# Side-chain chemistry at a minibinder interface with a DUF2507 protein

A surface that mixes charged and nonpolar groups poses a chemical problem: covering its greasy parts can also strip water from charges that then need new partners. The target here, a DUF2507 domain-containing protein from Bacillales, presented such a surface across helices, strands and loops.

Target sequence: MKKNIAAAIEEEIQTETFQVPAFGYELIREVLLNDILGKDSNKILYWAGKQLARKFPLNGDQEVMEFFQSAGWGDLEILKYTKNEMELSLTGEIISRRLDLHPDCHFQLEAGFLAEQFTLQKKFLSESTEEVKRRAKKVTFTIQWDPRDPI

Starting minibinder, 66 residues: MIKAEGLSKKQKLRHKLSAYREIRRAIRRGDYGALEPIARKYGGIFDPLQFKFEVKFLYGLHLEQQ

Predicted starting complex, target first:
Amino acid sequence: MKKNIAAAIEEEIQTETFQVPAFGYELIREVLLNDILGKDSNKILYWAGKQLARKFPLNGDQEVMEFFQSAGWGDLEILKYTKNEMELSLTGEIISRRLDLHPDCHFQLEAGFLAEQFTLQKKFLSESTEEVKRRAKKVTFTIQWDPRDPI
Amino acid sequence: MIKAEGLSKKQKLRHKLSAYREIRRAIRRGDYGALEPIARKYGGIFDPLQFKFEVKFLYGLHLEQQ
Repeated sequence: MKKNIAAAIEEEIQTETFQVPAFGYELIREVLLNDILGKDSNKILYWAGKQLARKFPLNGDQEVMEFFQSAGWGDLEILKYTKNEMELSLTGEIISRRLDLHPDCHFQLEAGFLAEQFTLQKKFLSESTEEVKRRAKKVTFTIQWDPRDPI
Repeated sequence: MIKAEGLSKKQKLRHKLSAYREIRRAIRRGDYGALEPIARKYGGIFDPLQFKFEVKFLYGLHLEQQ
């Protein structure tokens, strides 16, 4: 039996819906974390995303997309999947809101989470980057690995 | 030293993957002295904090595979 905080949180969400205002999420994510971490926020949060993925091991792409919904991170969609690259799109009301209210926001936490989830699930060391497309109100993630270098 | 100026985001990812390959090779050989030259070679691609975290991660994977 999987005994970790990820499993406990997922079970509770499935049995009872509990919501908080988006402002509370943004207060922590956009204001507090950036103030504490300063100019290194994007680098530290990329690593933190990888650590978070290790605490929440997920099975398959569908569970990753469901985790994004449950965590309030937005609507994640796979655009392309090749032998050395995966592209994903992140949209949704919270994404539009973050881009509108925080011109210099970044998505490194999500990028690191995605890279590490792929590494753990697919067994190729993977890295990711994000590109914010402000006019389209979306973020594109590119995950890359070397298909000749499995773990 | 690889210079990050002028590199696209995808080119930087390719360099990160190359760095991982070199780090893994050094760890598997027990050649930890090689890690400092690798850090210098990829210093324009990795922030020093990020490099330190990635080395720790890859070392942990190595121990799990023993």

All structures and binding outcomes described here came from computation, and none from experiment. Each variant was built from and compared with the baseline, meaning the best design up to that point. Substitutions were always in the binder, and target residues are identified as such.

## 1. Lys10Phe and Gln65Tyr

Lys10, in the binder's first helix, formed salt bridges with target Glu85 and Glu87, while Gln65, in the third helix, grazed target Ile151. With aromatic residues at both positions, the variant was predicted to bind worse. It could not be placed reliably on the target, so the loss of lysine's charge was only a plausible cause.

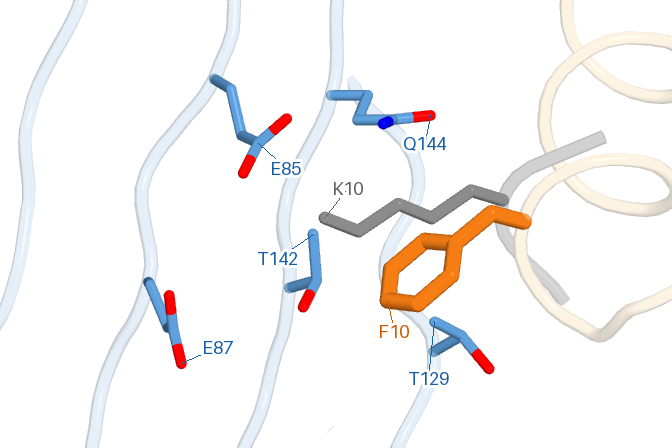
Lys10Phe near target Glu85 and Glu87, with the old side chain in gray, the new one in orange and target residues in blue. Here and below, any dashes link polar atoms that lie close in one sampled model; the text follows the consensus of the predictions, so the two can differ.

## 2. Glu54Ala and Leu61Arg

In the third helix, Glu54 paired with target Lys50 but lay near the like charge of target Glu127. Leu61 made only marginal contact with target Leu125. This variant was predicted to bind far better and became the baseline.

Ala54 rested against target Trp47, and Arg61 formed a salt bridge with target Glu116 despite the nearby target Arg54. Binder Arg24 also gained a hydrogen bond to the backbone of target Pro150. Relieved repulsion and the new charge pair may both have helped, but their shares could not be separated.

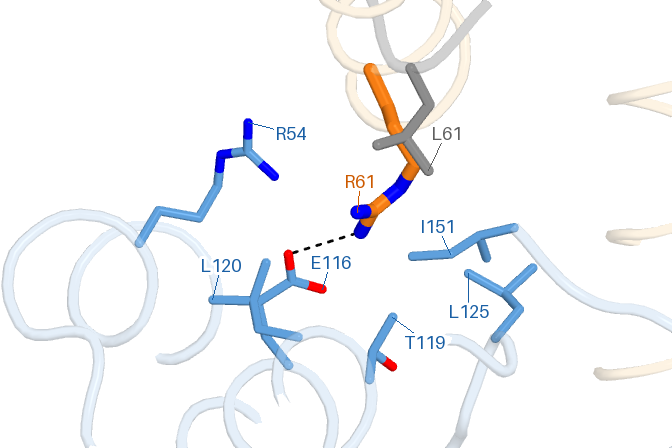
Leu61Arg with target Arg54, Glu116 and Leu125.

## 3. Leu13Thr and Arg14Trp

Leu13, in the first helix, lay across the target's strands at Glu127, Ser128, Thr129, Thr142 and Gln144, whereas Arg14 just reached target Gln144. Substituting both was predicted to be very harmful.

Thr13 hydrogen-bonded to target Thr129 but no longer touched target Glu127. Trp14 lay against target Gln144 and hydrogen-bonded to it through the backbone. These polar contacts may have been poor compensation for leucine's broader coverage, although the bulky tryptophan could also have contributed.

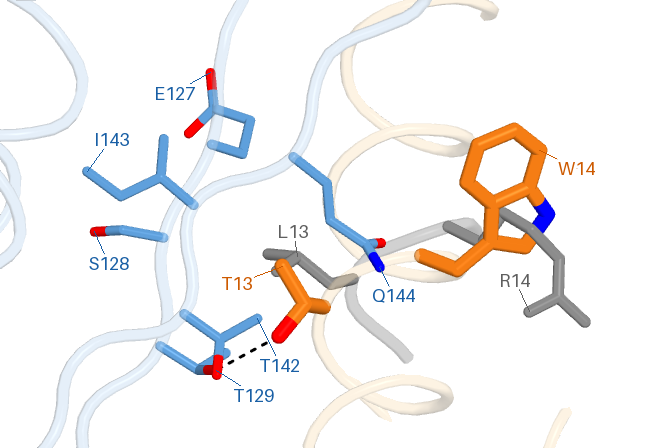
Leu13Thr and Arg14Trp with target Glu127, Thr129 and Gln144.

## 4. Arg61Asn

Arg61, the partner of target Glu116, was exchanged for a shorter, neutral amide. Predicted binding was worse. Asn61 hydrogen-bonded to target Arg54, but the salt bridge disappeared, and binder Tyr20 and Leu58 lost contact with target Leu125. Pairing with the glutamate was apparently worth the cost of a neighboring positive charge.

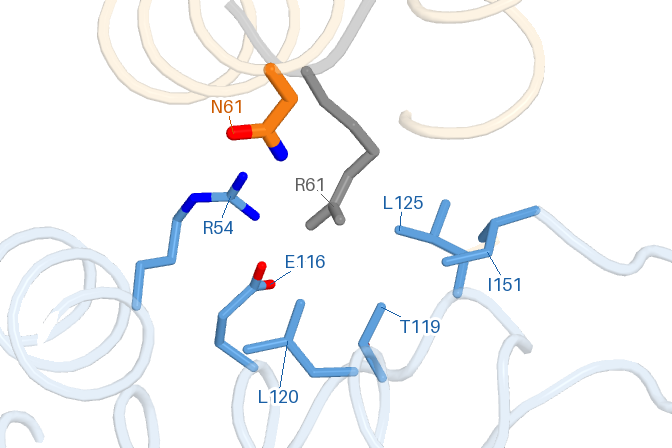
Arg61Asn beside target Arg54 and Glu116.

## 5. Asp47Asn and Phe53Ile

Asp47, in a binder loop, formed a salt bridge with target Lys43, and Phe53, in the third helix, covered target Ile44 and Trp47. The double variant was predicted to bind much worse.

Asn47 still touched the lysine but lacked the charge, and Ile53 reached only the tryptophan. Each substitution looked conservative, yet each removed an interaction that could have mattered.

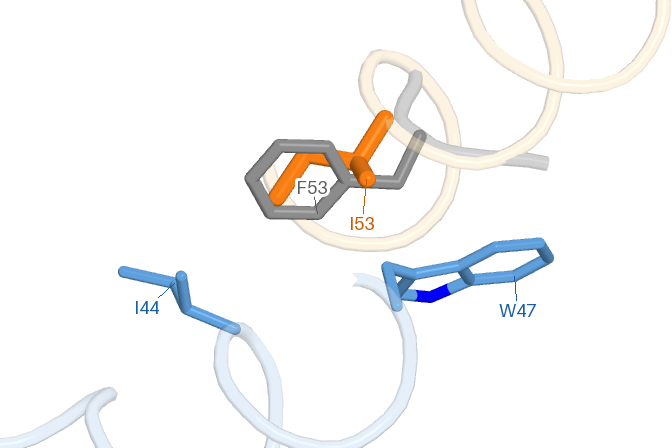
Phe53Ile with target Ile44 and Trp47.

## 6. Leu13Lys

Here lysine replaced the leucine lying across the target's strands, with no other change. The substitution was predicted to be very harmful, and no dependable binding arrangement emerged. A likely explanation was the cost of putting a charge in a closely packed position, even with target Glu127 nearby.

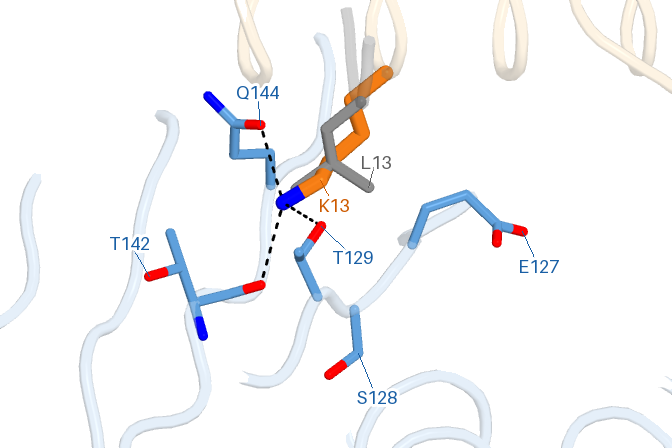
Leu13Lys with target Glu127, Ser128, Thr129, Thr142 and Gln144.

## 7. Arg21Trp and Arg61Ala

Arg21, in the first helix, paired with target Asp146 and touched target Asp149, while Arg61 paired with target Glu116. Replacing both made predicted binding far worse.

Trp21 kept only the contact with target Asp149, and Ala61 scarcely reached target Arg54. Binder Arg14 took over the pairing with target Asp146, which seemingly could not offset the lost salt bridges.

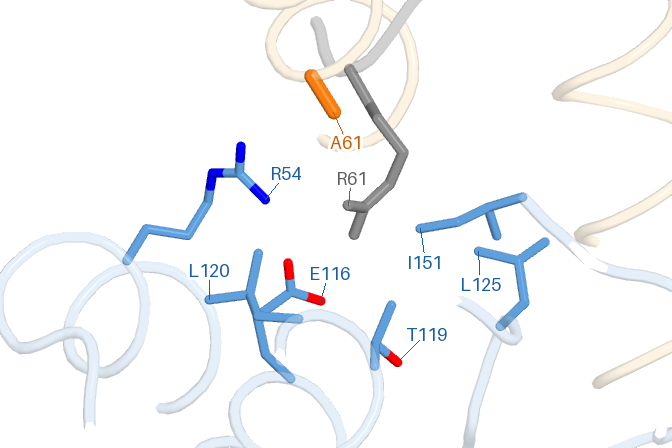
Arg61Ala near target Arg54 and Glu116.

## 8. Gln50Lys and Arg61Leu

Gln50, in the third helix, leaned on target Lys43, and Arg61 again started out paired with target Glu116. Together the substitutions were predicted to be strongly harmful.

Lys50 stayed against the target lysine, Leu61 touched target Ile151, and binder Ala54 lost contact with target Trp47. The missing salt bridge fitted the other losses at position 61, though bringing lysines together may have added a penalty.

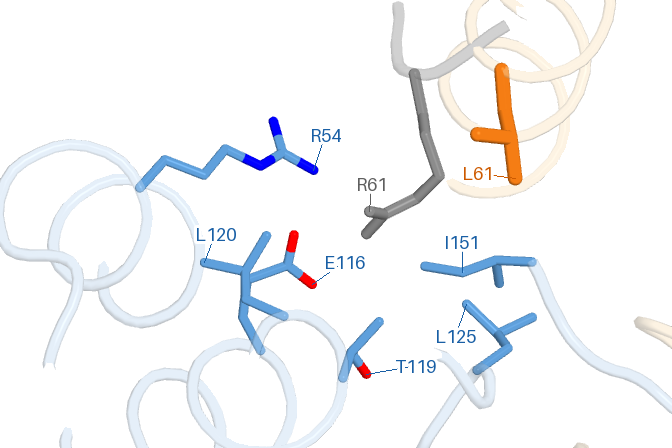
Arg61Leu with target Glu116 and Ile151.

## 9. Gln50Ser

The glutamine against target Lys43 was shortened to serine. This was predicted to be harmless but brought no clear gain, so the baseline kept Gln50. Ser50 only brushed target Lys43 and Trp47, suggesting that the glutamine's packing had contributed little.

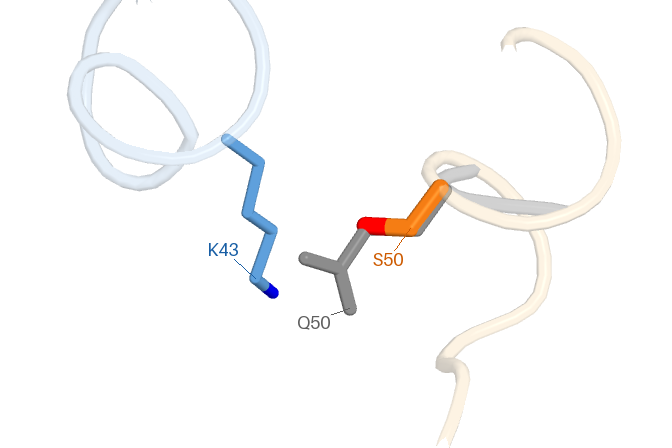
Gln50Ser beside target Lys43.

## 10. Arg24Ala

From the first helix, Arg24 paired with target Asp149, hydrogen-bonded to the backbone of target Pro150, and lay against target Leu125 and Ile151. The alanine variant was predicted to bind worse.

Ala24 made no lasting contact. Binder Arg25 picked up target Asp149, but charge pairing probably replaced only part of what the long side chain had supplied.

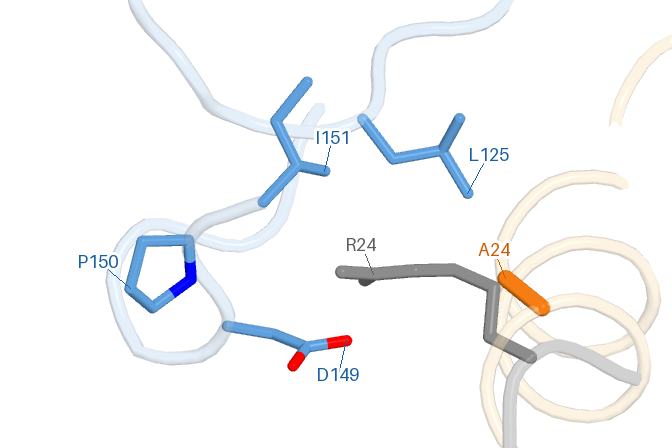
Arg24Ala with target Leu125, Asp149, Pro150 and Ile151.

## 11. Glu64Asp

Glu64, near the end of the third helix, formed a salt bridge with target Arg54. Shortening it by one methylene group was predicted to be harmful. Asp64 kept the charge but hardly touched the arginine, which pointed to insufficient reach.

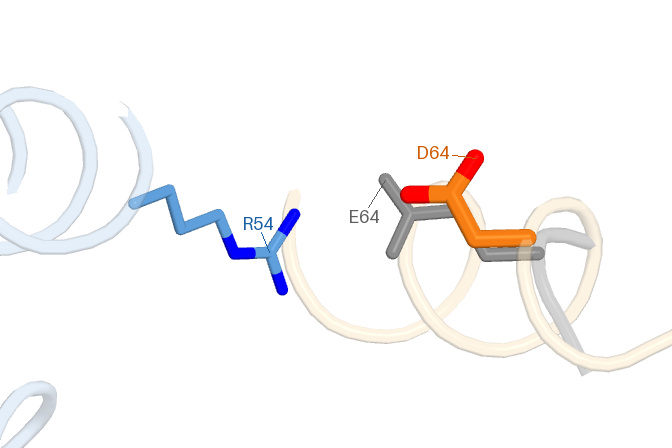
Glu64Asp beside target Arg54.

## 12. Glu64His

The same partner of target Arg54 was next replaced by histidine. This variant was predicted to bind far worse than the baseline. His64 had no persistent target contact, and its largely neutral ring presumably gave up even the longer-range attraction that aspartate could retain.

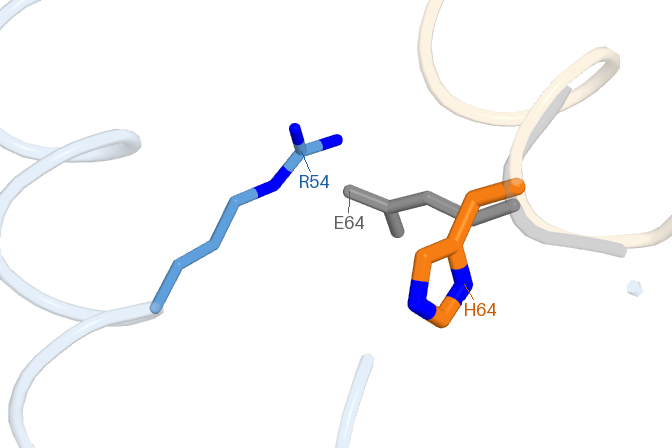
Glu64His beside target Arg54.

## 13. Leu13Phe and Leu17Asp

Leu13 covered the target's strands, and Leu17, one helical turn away, touched target Ser126, Glu127, Gln144 and Trp145. Changing both was predicted to be very harmful.

The binder adopted a different pose, with Phe13 against target Arg54, Pro57 and Leu120, and Asp17 against that proline. Added bulk, added charge or both may have made the original arrangement unfavorable.

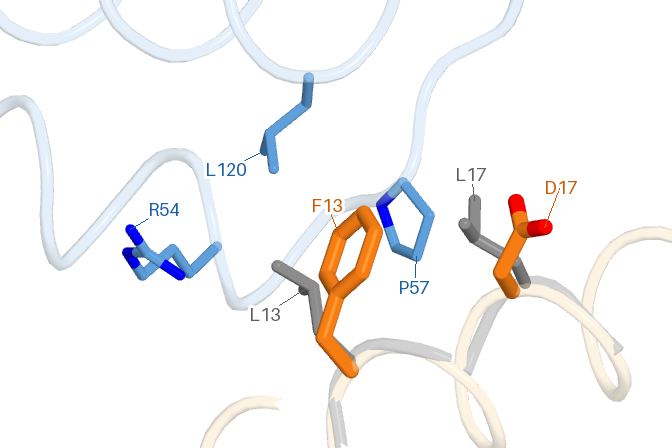
Leu13Phe and Leu17Asp near target Arg54, Pro57 and Leu120, with the old binder laid onto the new pose.

## 14. Leu13Tyr and Ala54Val

Both substitutions enlarged a packed side chain: Leu13 on the target's strands and Ala54 on target Trp47. Much worse binding was predicted. Crowding at either position was possible, but the modelled complex was too uncertain for its contacts to explain the result.

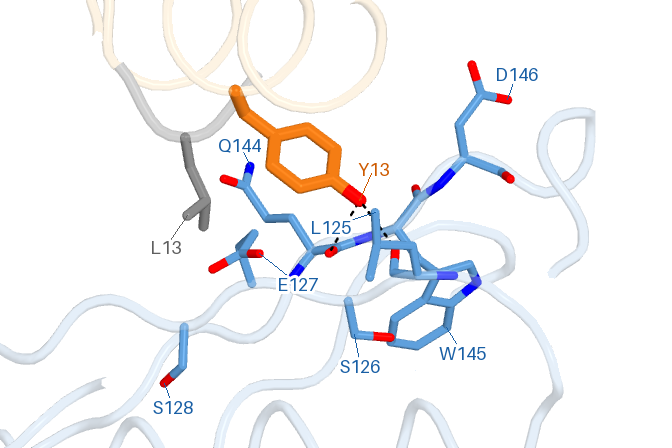
Leu13Tyr with target Glu127, Ser128 and Gln144.

## 15. Phe57Glu

Phe57, in the third helix, contacted target Trp47, Lys50, Gln51, Arg54 and Glu116. Replacing its ring with a carboxylate was predicted to be helpful, and the variant became the baseline.

Glu57 formed a salt bridge with target Lys50, despite lying near target Glu116 and Glu127. Binder Lys16 gained a salt bridge with target Glu127, and binder Lys56 met target Trp47 as binder Ala54 left it. This largely polar patch seemed to suit a charge partner better than an aromatic cover.

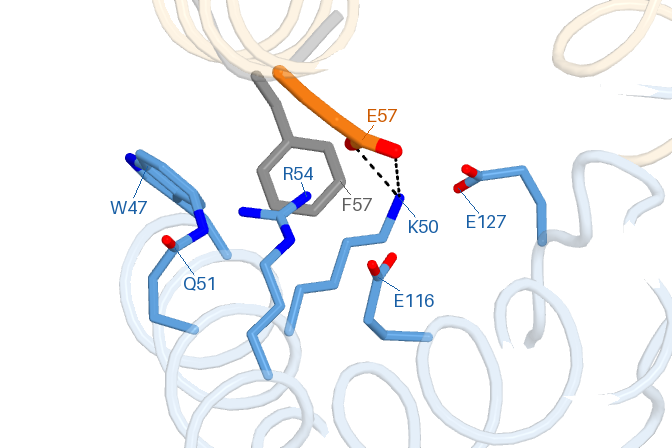
Phe57Glu with target Trp47, Lys50, Glu116 and Glu127.

## 16. Lys56Ile

Lys56, in the third helix, now rested on target Trp47. The isoleucine variant was predicted to bind about equally well and was not carried forward. Ile56 made no consistent target contact, so the lysine's contact appeared dispensable.

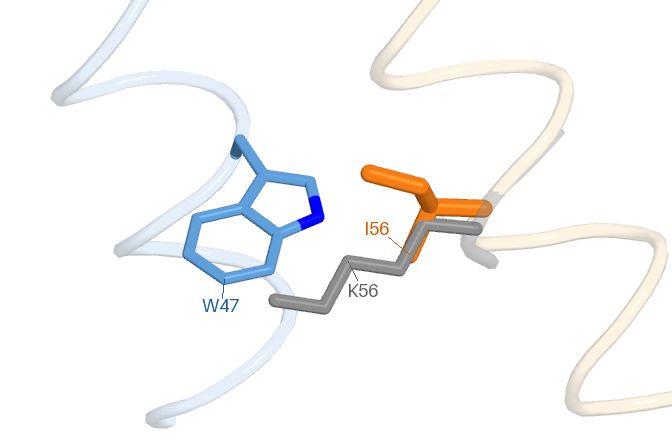
Lys56Ile near target Trp47.

## 17. Tyr20Met and Phe46Leu

In this baseline, Tyr20 of the first helix hydrogen-bonded to target Lys50 and touched target Leu125 and Glu127. The loop residue Phe46 had no stable target contact. The variant was predicted to bind better, and both substitutions were kept.

Met20 lay against target Trp47 and Glu127, Leu46 grazed that tryptophan, and binder Ala54 returned to it. Binder Lys16 lost its salt bridge. Flexible methionine may have improved nonpolar packing around the ring, but neither substitution was tested alone.

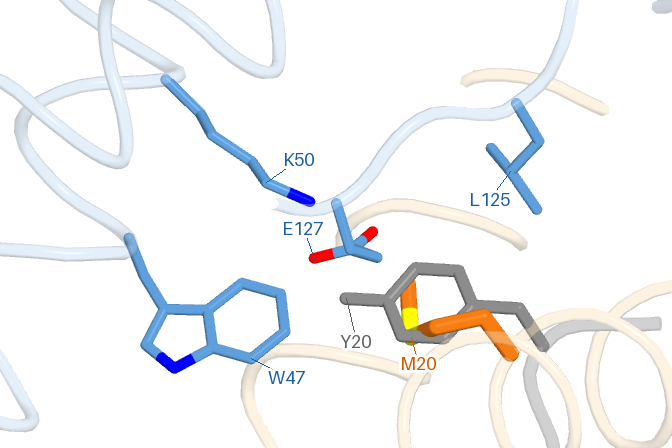
Tyr20Met with target Trp47, Lys50, Leu125 and Glu127.

## What the predictions favored

The best design was variant 17, which carried Tyr20Met, Phe46Leu, Glu54Ala, Phe57Glu and Leu61Arg. It was predicted to bind far better than the start, with a confidently modelled interface.

Final sequence: MIKAEGLSKKQKLRHKLSAMREIRRAIRRGDYGALEPIARKYGGILDPLQFKFAVKELYGRHLEQQ

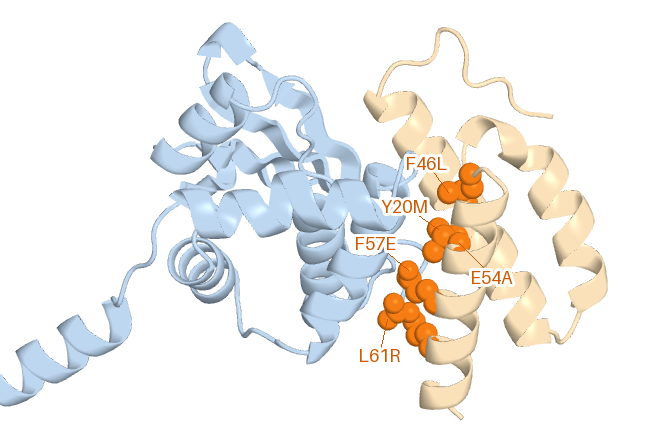
The final complex, with the target in pale blue, the binder in pale orange and side chains that differ from the start as orange spheres.

The predictions favored medium-sized aliphatic side chains against the target's strands, supplied by Leu13 and Leu17. Every variant that changed Leu13 fared far worse, although only lysine was tested alone. Around target Trp47, the favored design placed a nonpolar group of Met20, Phe53 and a small Ala54, with support coming from paired substitutions.

Around these patches, the predictions favored charges long enough to reach their partners: Arg61 for target Glu116, Arg24 for target Asp149 and the adjoining backbone, Glu57 for target Lys50, and Glu64, which paired with target Arg54 when tested. Lys10, Arg21 and Asp47 also formed salt bridges, but their individual worth was not isolated. Position 50 tolerated serine, and position 56 tolerated isoleucine.

By these predictions, a binder should avoid polar or bulky replacements for the strand-facing leucines, shortened or neutralized partners for the target's charges, and a phenylalanine at position 57, where the target's lysine could be paired instead.